The target was a Rieske domain-containing protein from Bacteroidaceae.

Target sequence: MRKLFLTLLLFISVVACDDAYKSSIPDVAFELSYNVAVFPSITQPGYFVKVEKNTHGIPVGYAGIILGKSVFSQFGDNNYIAFDAACPVEASRSVSINVQEDGFGNAVCPSCGTKYALSSGGVPEGEGTEYLKRYNVTVNGSTLLVRN

Starting binder sequence: SEIIRIILQRILDILDNIHKILMDLLQEVRKQKKSKKVKRIEKRIKRYIKIVQILYYITFIIKDEV

Predicted complex (target, then binder):
Amino acid sequence: MRKLFLTLLLFISVVACDDAYKSSIPDVAFELSYNVAVFPSITQPGYFVKVEKNTHGIPVGYAGIILGKSVFSQFGDNNYIAFDAACPVEASRSVSINVQEDGFGNAVCPSCGTKYALSSGGVPEGEGTEYLKRYNVTVNGSTLLVRN
Amino acid sequence: SEIIRIILQRILDILDNIHKILMDLLQEVRKQKKSKKVKRIEKRIKRYIKIVQILYYITFIIKDEV
Repeated sequence: MRKLFLTLLLFISVVACDDAYKSSIPDVAFELSYNVAVFPSITQPGYFVKVEKNTHGIPVGYAGIILGKSVFSQFGDNNYIAFDAACPVEASRSVSINVQEDGFGNAVCPSCGTKYALSSGGVPEGEGTEYLKRYNVTVNGSTLLVRN
Repeated sequence: SEIIRIILQRILDILDNIHKILMDLLQEVRKQKKSKKVKRIEKRIKRYIKIVQILYYITFIIKDEV
């Protein structure tokens, strides 16, 4: 009885240690360097770009990387945020979301139509429940570094 | 005028703070066990976040033109 209780506690502890916002998008290793001195559009808050390959032609992220600057200040020192372009509803390498070129930080999945608020951490509108998979952005001068 | 621009910037700052509160609340709700009630609350908070986003963009556009 005591060992069964300890086993249940250990199992509960392992579950409780998991991140509550676990992504359906697989973790893939990548490194992306983005120079905003050369490509300055995303230094304007609300503007995002999708990047599919790094400077060596190697694919980044599971379905690409969406990179930009939130209009809201809560995203840390750099205000830059990055997402995997994979739609969490489709969960497929071949289905990447599209950034709307309106400066409002909107993105939409071309397959299921789910809209995502990029300036709000990738929150899905309507009935969607899973956020976009988010990556950290490190700022070194004019270079943004996104890695996983 | 510059006075109008300052007032509009204050409104943007208030909206930014409201957005932070809503995002923190959404994060707490997402930690809860999924249920019909929790999903309803989550959807309502997302609706408020959208309203704040719209108000922010409208206010920002007006400020930029002043």

All structures and binding outcomes here were computed from modeled complexes, not measured.

The first design changed the binder's first helix: K to Q at position 20 and R to Y at position 30. The model suggested that the pair left affinity about where it was. Q20 still lay against target Q74, while Y30 kept target Y131 and exchanged Y21 for T129. Binder M23 and Y57 lost contacts elsewhere, and the starting sequence remained the current lead.

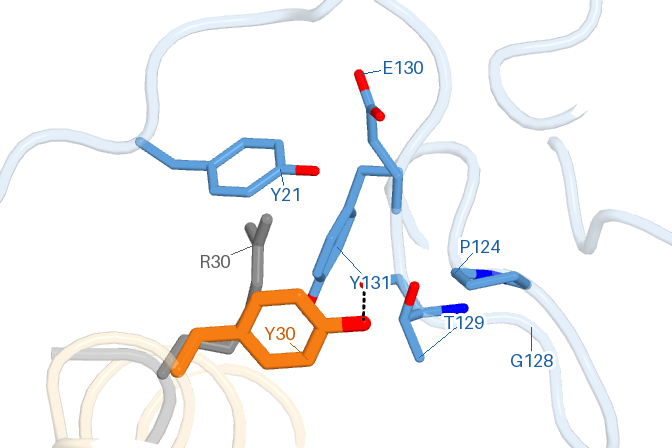
R to Y at position 30 near target Y21, T129 and Y131, with the old side chain gray, the new one orange and target residues blue. The close-ups each come from a single predicted structure, whose polar contacts are dashed; the text follows the consensus of the predictions, so the two can differ.

Q to T at position 53, in the second helix, was expected to improve binding. Both side chains rested on target F72, but threonine gave up a hydrogen bond to target S120, so the contacts alone did not explain the gain. A compact residue may simply have fitted better beside the aromatic ring. T53 was carried forward.

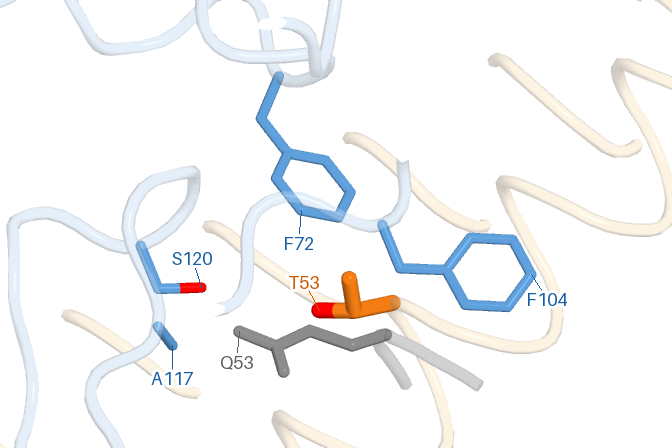
Q to T at position 53, with target F72, F104, A117 and S120.

According to the prediction, K to R at position 39 made the binder no better or worse at holding the target. This second-helix position kept its charge and had no lasting contact with the target in either form. The mutation was not kept.

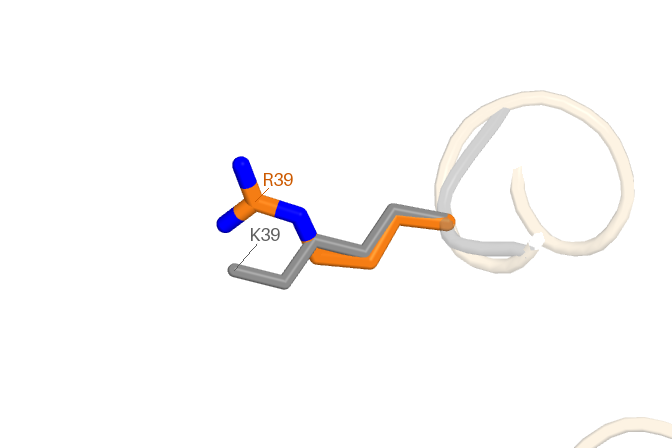
K to R at position 39, with the old binder laid onto the new pose and no target residue near enough to draw.

The model suggested that K to H at position 50 with I to R at position 54 raised affinity. On the second helix, H50 traded a salt bridge to target E125 for packing against A117, V123 and E125. R54 reached target F104, which isoleucine had not steadily touched; arginine's long chain and flat end can lie well against an aromatic ring. This comparison could not divide the credit, and both mutations entered the current lead.

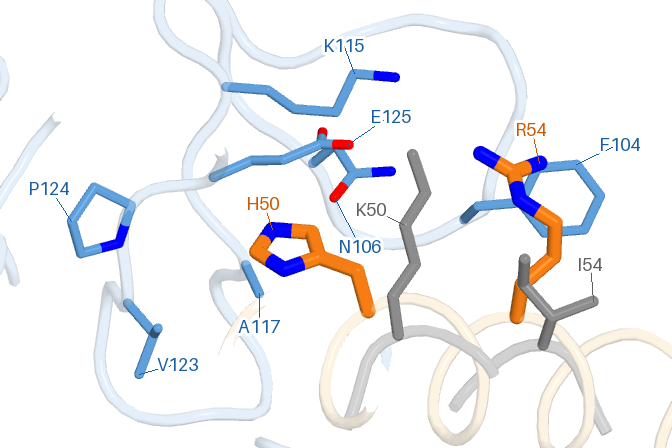
K to H at position 50 and I to R at position 54, with target F104, A117, V123 and E125.

A design combining M to H at position 23, H to W at position 50 and Y to T at position 57 was expected to weaken binding greatly. W50 spread over a broad patch that included target N106, K115 and P124. However, H23 lost methionine's packing on target S120 and V123, and T57 retained only F104 from tyrosine's network on the target, forfeiting hydrogen bonds to G46 and S119. These losses may have outweighed anything the larger ring offered, and the design was dropped.

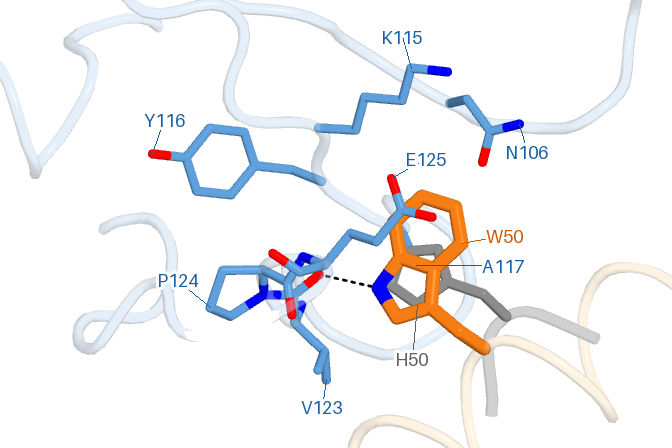
H to W at position 50, with target N106, K115, Y116, P124 and E125.

According to the prediction, K to R at position 20, H to K at position 50 and T to R at position 53 together made the binder worse at holding the target. R20 added a hydrogen bond to target S73, and both K50 and R53 formed salt bridges with target E125. Yet binder R54 left target F104, and binder Y57 lost its bond to target G46. A long residue at 53 possibly disturbed its neighbors. The current lead stood.

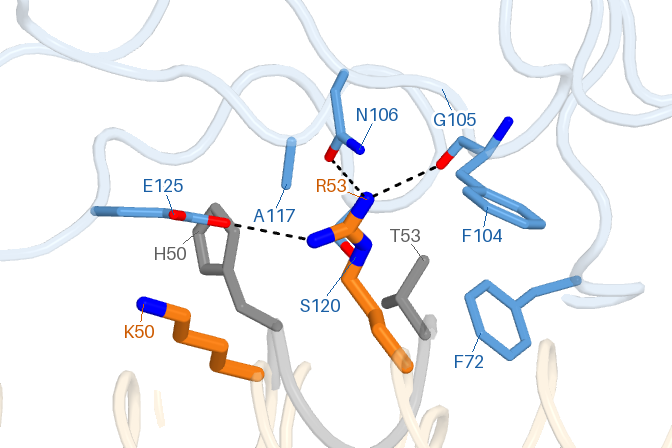
T to R at position 53 and H to K at position 50, with target F72, F104, N106 and E125.

The model suggested that D to W at position 16 with I to R at position 49 left affinity far lower. Binder D16 had hydrogen-bonded to the backbone and side chain of target S73, while I49 had only grazed target S120. The variant could not be placed reliably, so lost polar bonds and excess bulk were only possible causes. Neither mutation was kept.

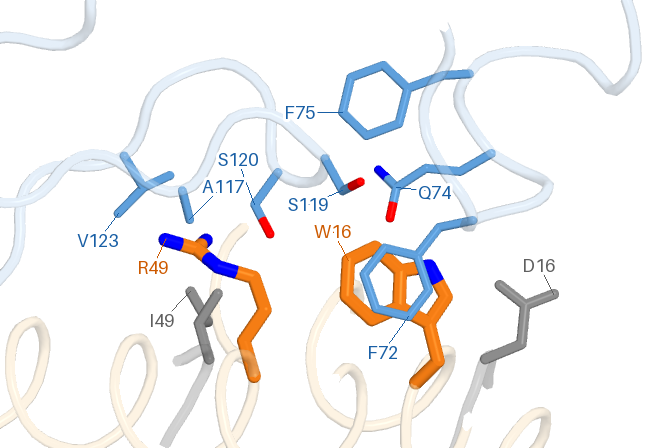
D to W at position 16 and I to R at position 49, laid onto the earlier design's pose near target F72, Q74, F75 and S120.

R to W at position 30 with K to V at position 46 was expected to weaken binding. Both new residues packed against the target, but R30's hydrogen bond to the target backbone at T129 disappeared, as did those from K46 to G126 and G128. This loop probably preferred long hydrogen-bond donors to added hydrophobic surface. The current lead was unchanged.

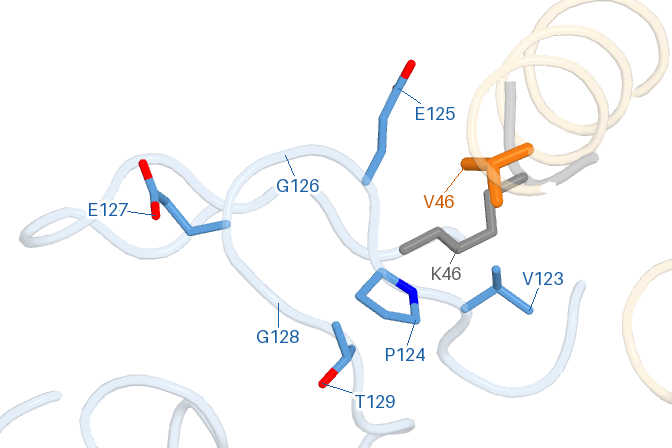
K to V at position 46, beside the target stretch from V123 to T129.

According to the prediction, H to W at position 19 with Y to T at position 57 made the binder much worse at holding the target. W19 reached target F75 but lost histidine's hydrogen bond to Q74, and nearby binder D16 lost its bonds to target S73, perhaps displaced by the bigger ring. T57 again touched only target F104. Either mutation could have been responsible, and both were discarded.

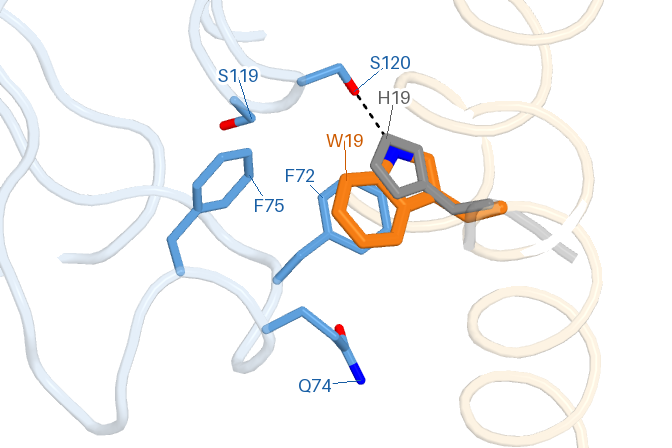
H to W at position 19 near target F72, Q74, F75 and S120, with the old binder laid onto the new pose.

The model suggested that H to K at position 50, on its own, left affinity essentially unchanged. Lysine recovered the salt bridge to target E125 and gave up packing on A117 and V123, apparently an even exchange. The current lead kept H50, but this reversal implied that R54 had supplied the earlier gain made alongside it.

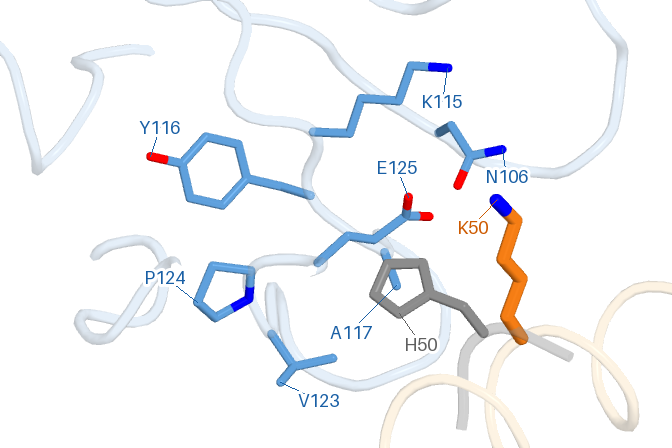
H to K at position 50, with target A117, V123 and E125.

The combination of K to R at position 43, H to K at position 50 and F to L at position 60 was expected to improve binding. Along the second helix, R43 preserved a salt bridge to target E127, K50 paired with target E125, and neither residue at 60 engaged the target consistently. Since K50 alone had been neutral, the gain presumably involved one or both of the other mutations, though the contacts did not show how. This design became the current lead.

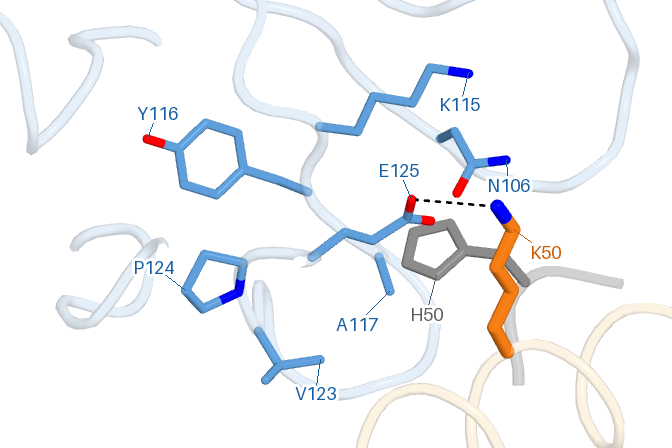
H to K at position 50, with target K115, A117, P124 and E125.

According to the prediction, H to Y at position 19 with R to L at position 30 greatly loosened the binder's hold. No dependable bound arrangement emerged. In the current lead, H19 hydrogen-bonded to target Q74 and S120, and R30 to the backbone of target T129. Tyrosine may have been too long for the first role, and a leucine side chain could not fill the second. The design was set aside.

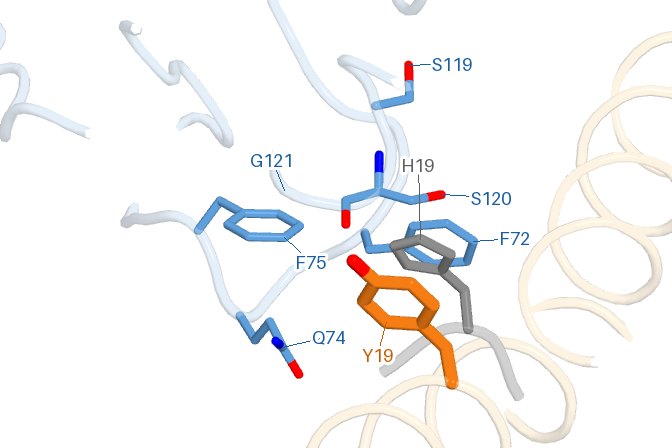
H to Y at position 19, with target F72, Q74, F75 and S120.

The model suggested that K to R at position 34 left affinity about where it was. In this binder loop, lysine had made no persistent contact and arginine merely brushed target T129, probably too peripheral a touch to matter. K34 stayed.

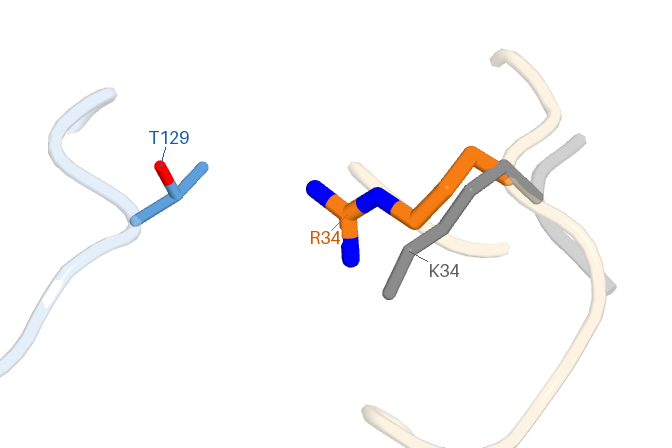
K to R at position 34, with target T129.

Y to L at position 57 with I to R at position 61 was expected to strengthen binding. Near the end of the second helix, L57 surrendered tyrosine's hydrogen bonds but nestled against target P45, G46 and F104. R61, at a previously unengaged position, bonded to the target backbone at P45 and G103, and binder L60 now also met P45. Leucine plausibly supplied the nonpolar cover while arginine took over the polar work, although neither was tested alone. Both joined the current lead.

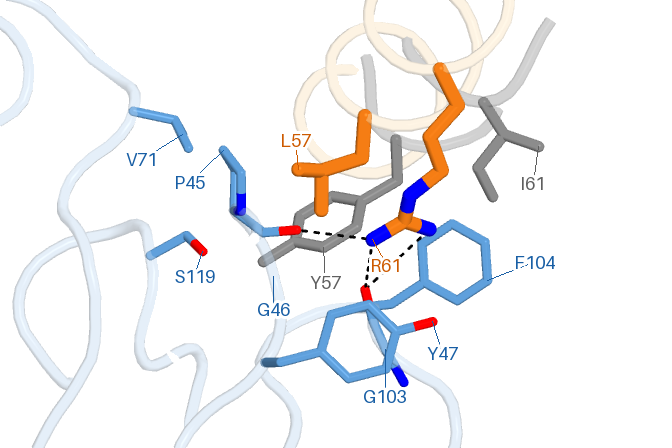
Y to L at position 57 and I to R at position 61, with target P45, G46, G103 and F104.

According to the prediction, H to L at position 19, Q to L at position 27 and K to I at position 46 made the binder far worse at holding the target. L19 kept target F72 but lost the bonds to Q74 and S120. I46 touched target V123 in place of lysine's backbone bonds to P124, G126 and G128, and binder position 27 stayed out of regular contact. Removing polar anchors from both helices was the likely cost, and none of the mutations was kept.

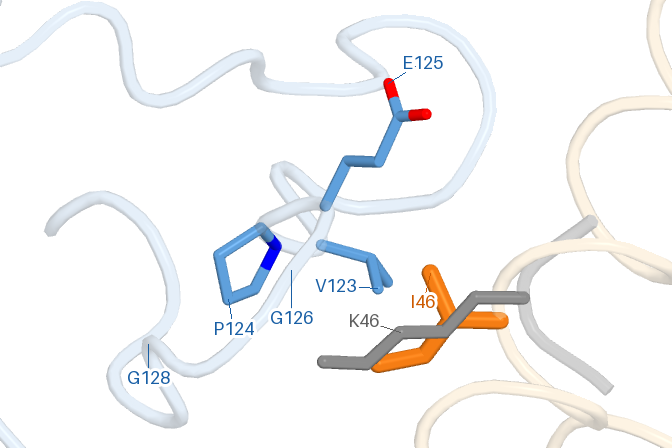
K to I at position 46, with target V123, P124, E125, G126 and G128.

The model suggested that K to N at position 20 left affinity much as before. Lysine had only skimmed target Q74, whereas asparagine packed against it and hydrogen-bonded to target S73. Such a bond may have done little more than replace one to water. The current lead retained K20.

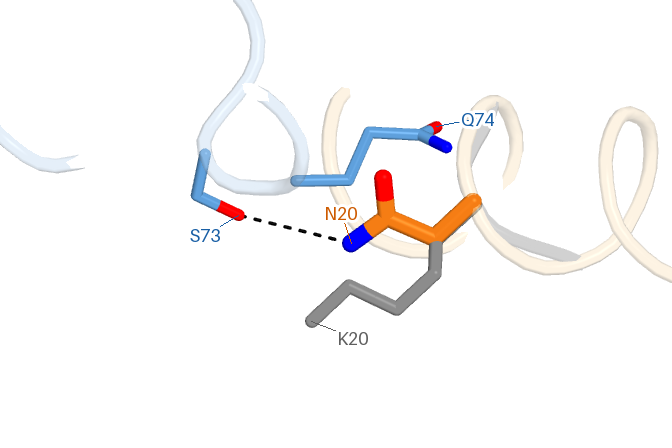
K to N at position 20 near target S73 and Q74, with the old binder laid onto the new pose.

The best design overall was the one that introduced L57 and R61, and it also carried R43, T53, R54 and L60. It was predicted to bind far better than the starting binder, with a confidently modeled interface.

Its sequence was: SEIIRIILQRILDILDNIHKILMDLLQEVRKQKKSKKVKRIERRIKRYIKIVTRLYLITLRIKDEV

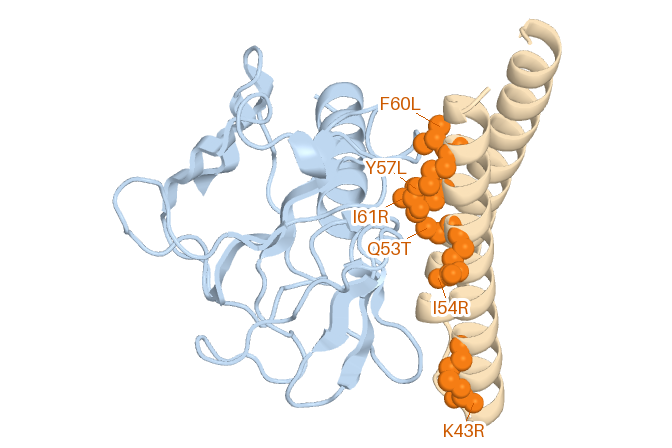
The whole final complex, with the target pale blue, the binder pale orange and side chains that differ from the start as orange spheres.

The predictions favored a binder that offered hydrogen bonds to the target's loops while covering their exposed nonpolar residues. On the first helix, this meant a short acceptor, D16, for target S73; a modest polar ring, H19, for F72, Q74 and S120; a flexible M23 against Q74 and S120; and R30 for T129 and Y131, where tyrosine also appeared tolerable. On the second helix, it meant a long donor, K46, for the target backbone at P124, G126 and G128, with R43 and K50 facing target E127 and E125, although histidine served equally at 50. Further along, compact T53 and aromatic Y56 covered target F72, R54 and L57 met target F104, L60 lay on target P45, and R61 bonded to the target backbone at P45 and G103.

The predictions disfavored designs with larger rings at binder positions 16 or 19, aliphatic residues at 19 or 46, arginine at 53 or threonine at 57, though each was seen only alongside other mutations. Changes at 20, 34 and 39 made little computed difference, and extra contacts at one position generally did not rescue a design that had lost established ones elsewhere.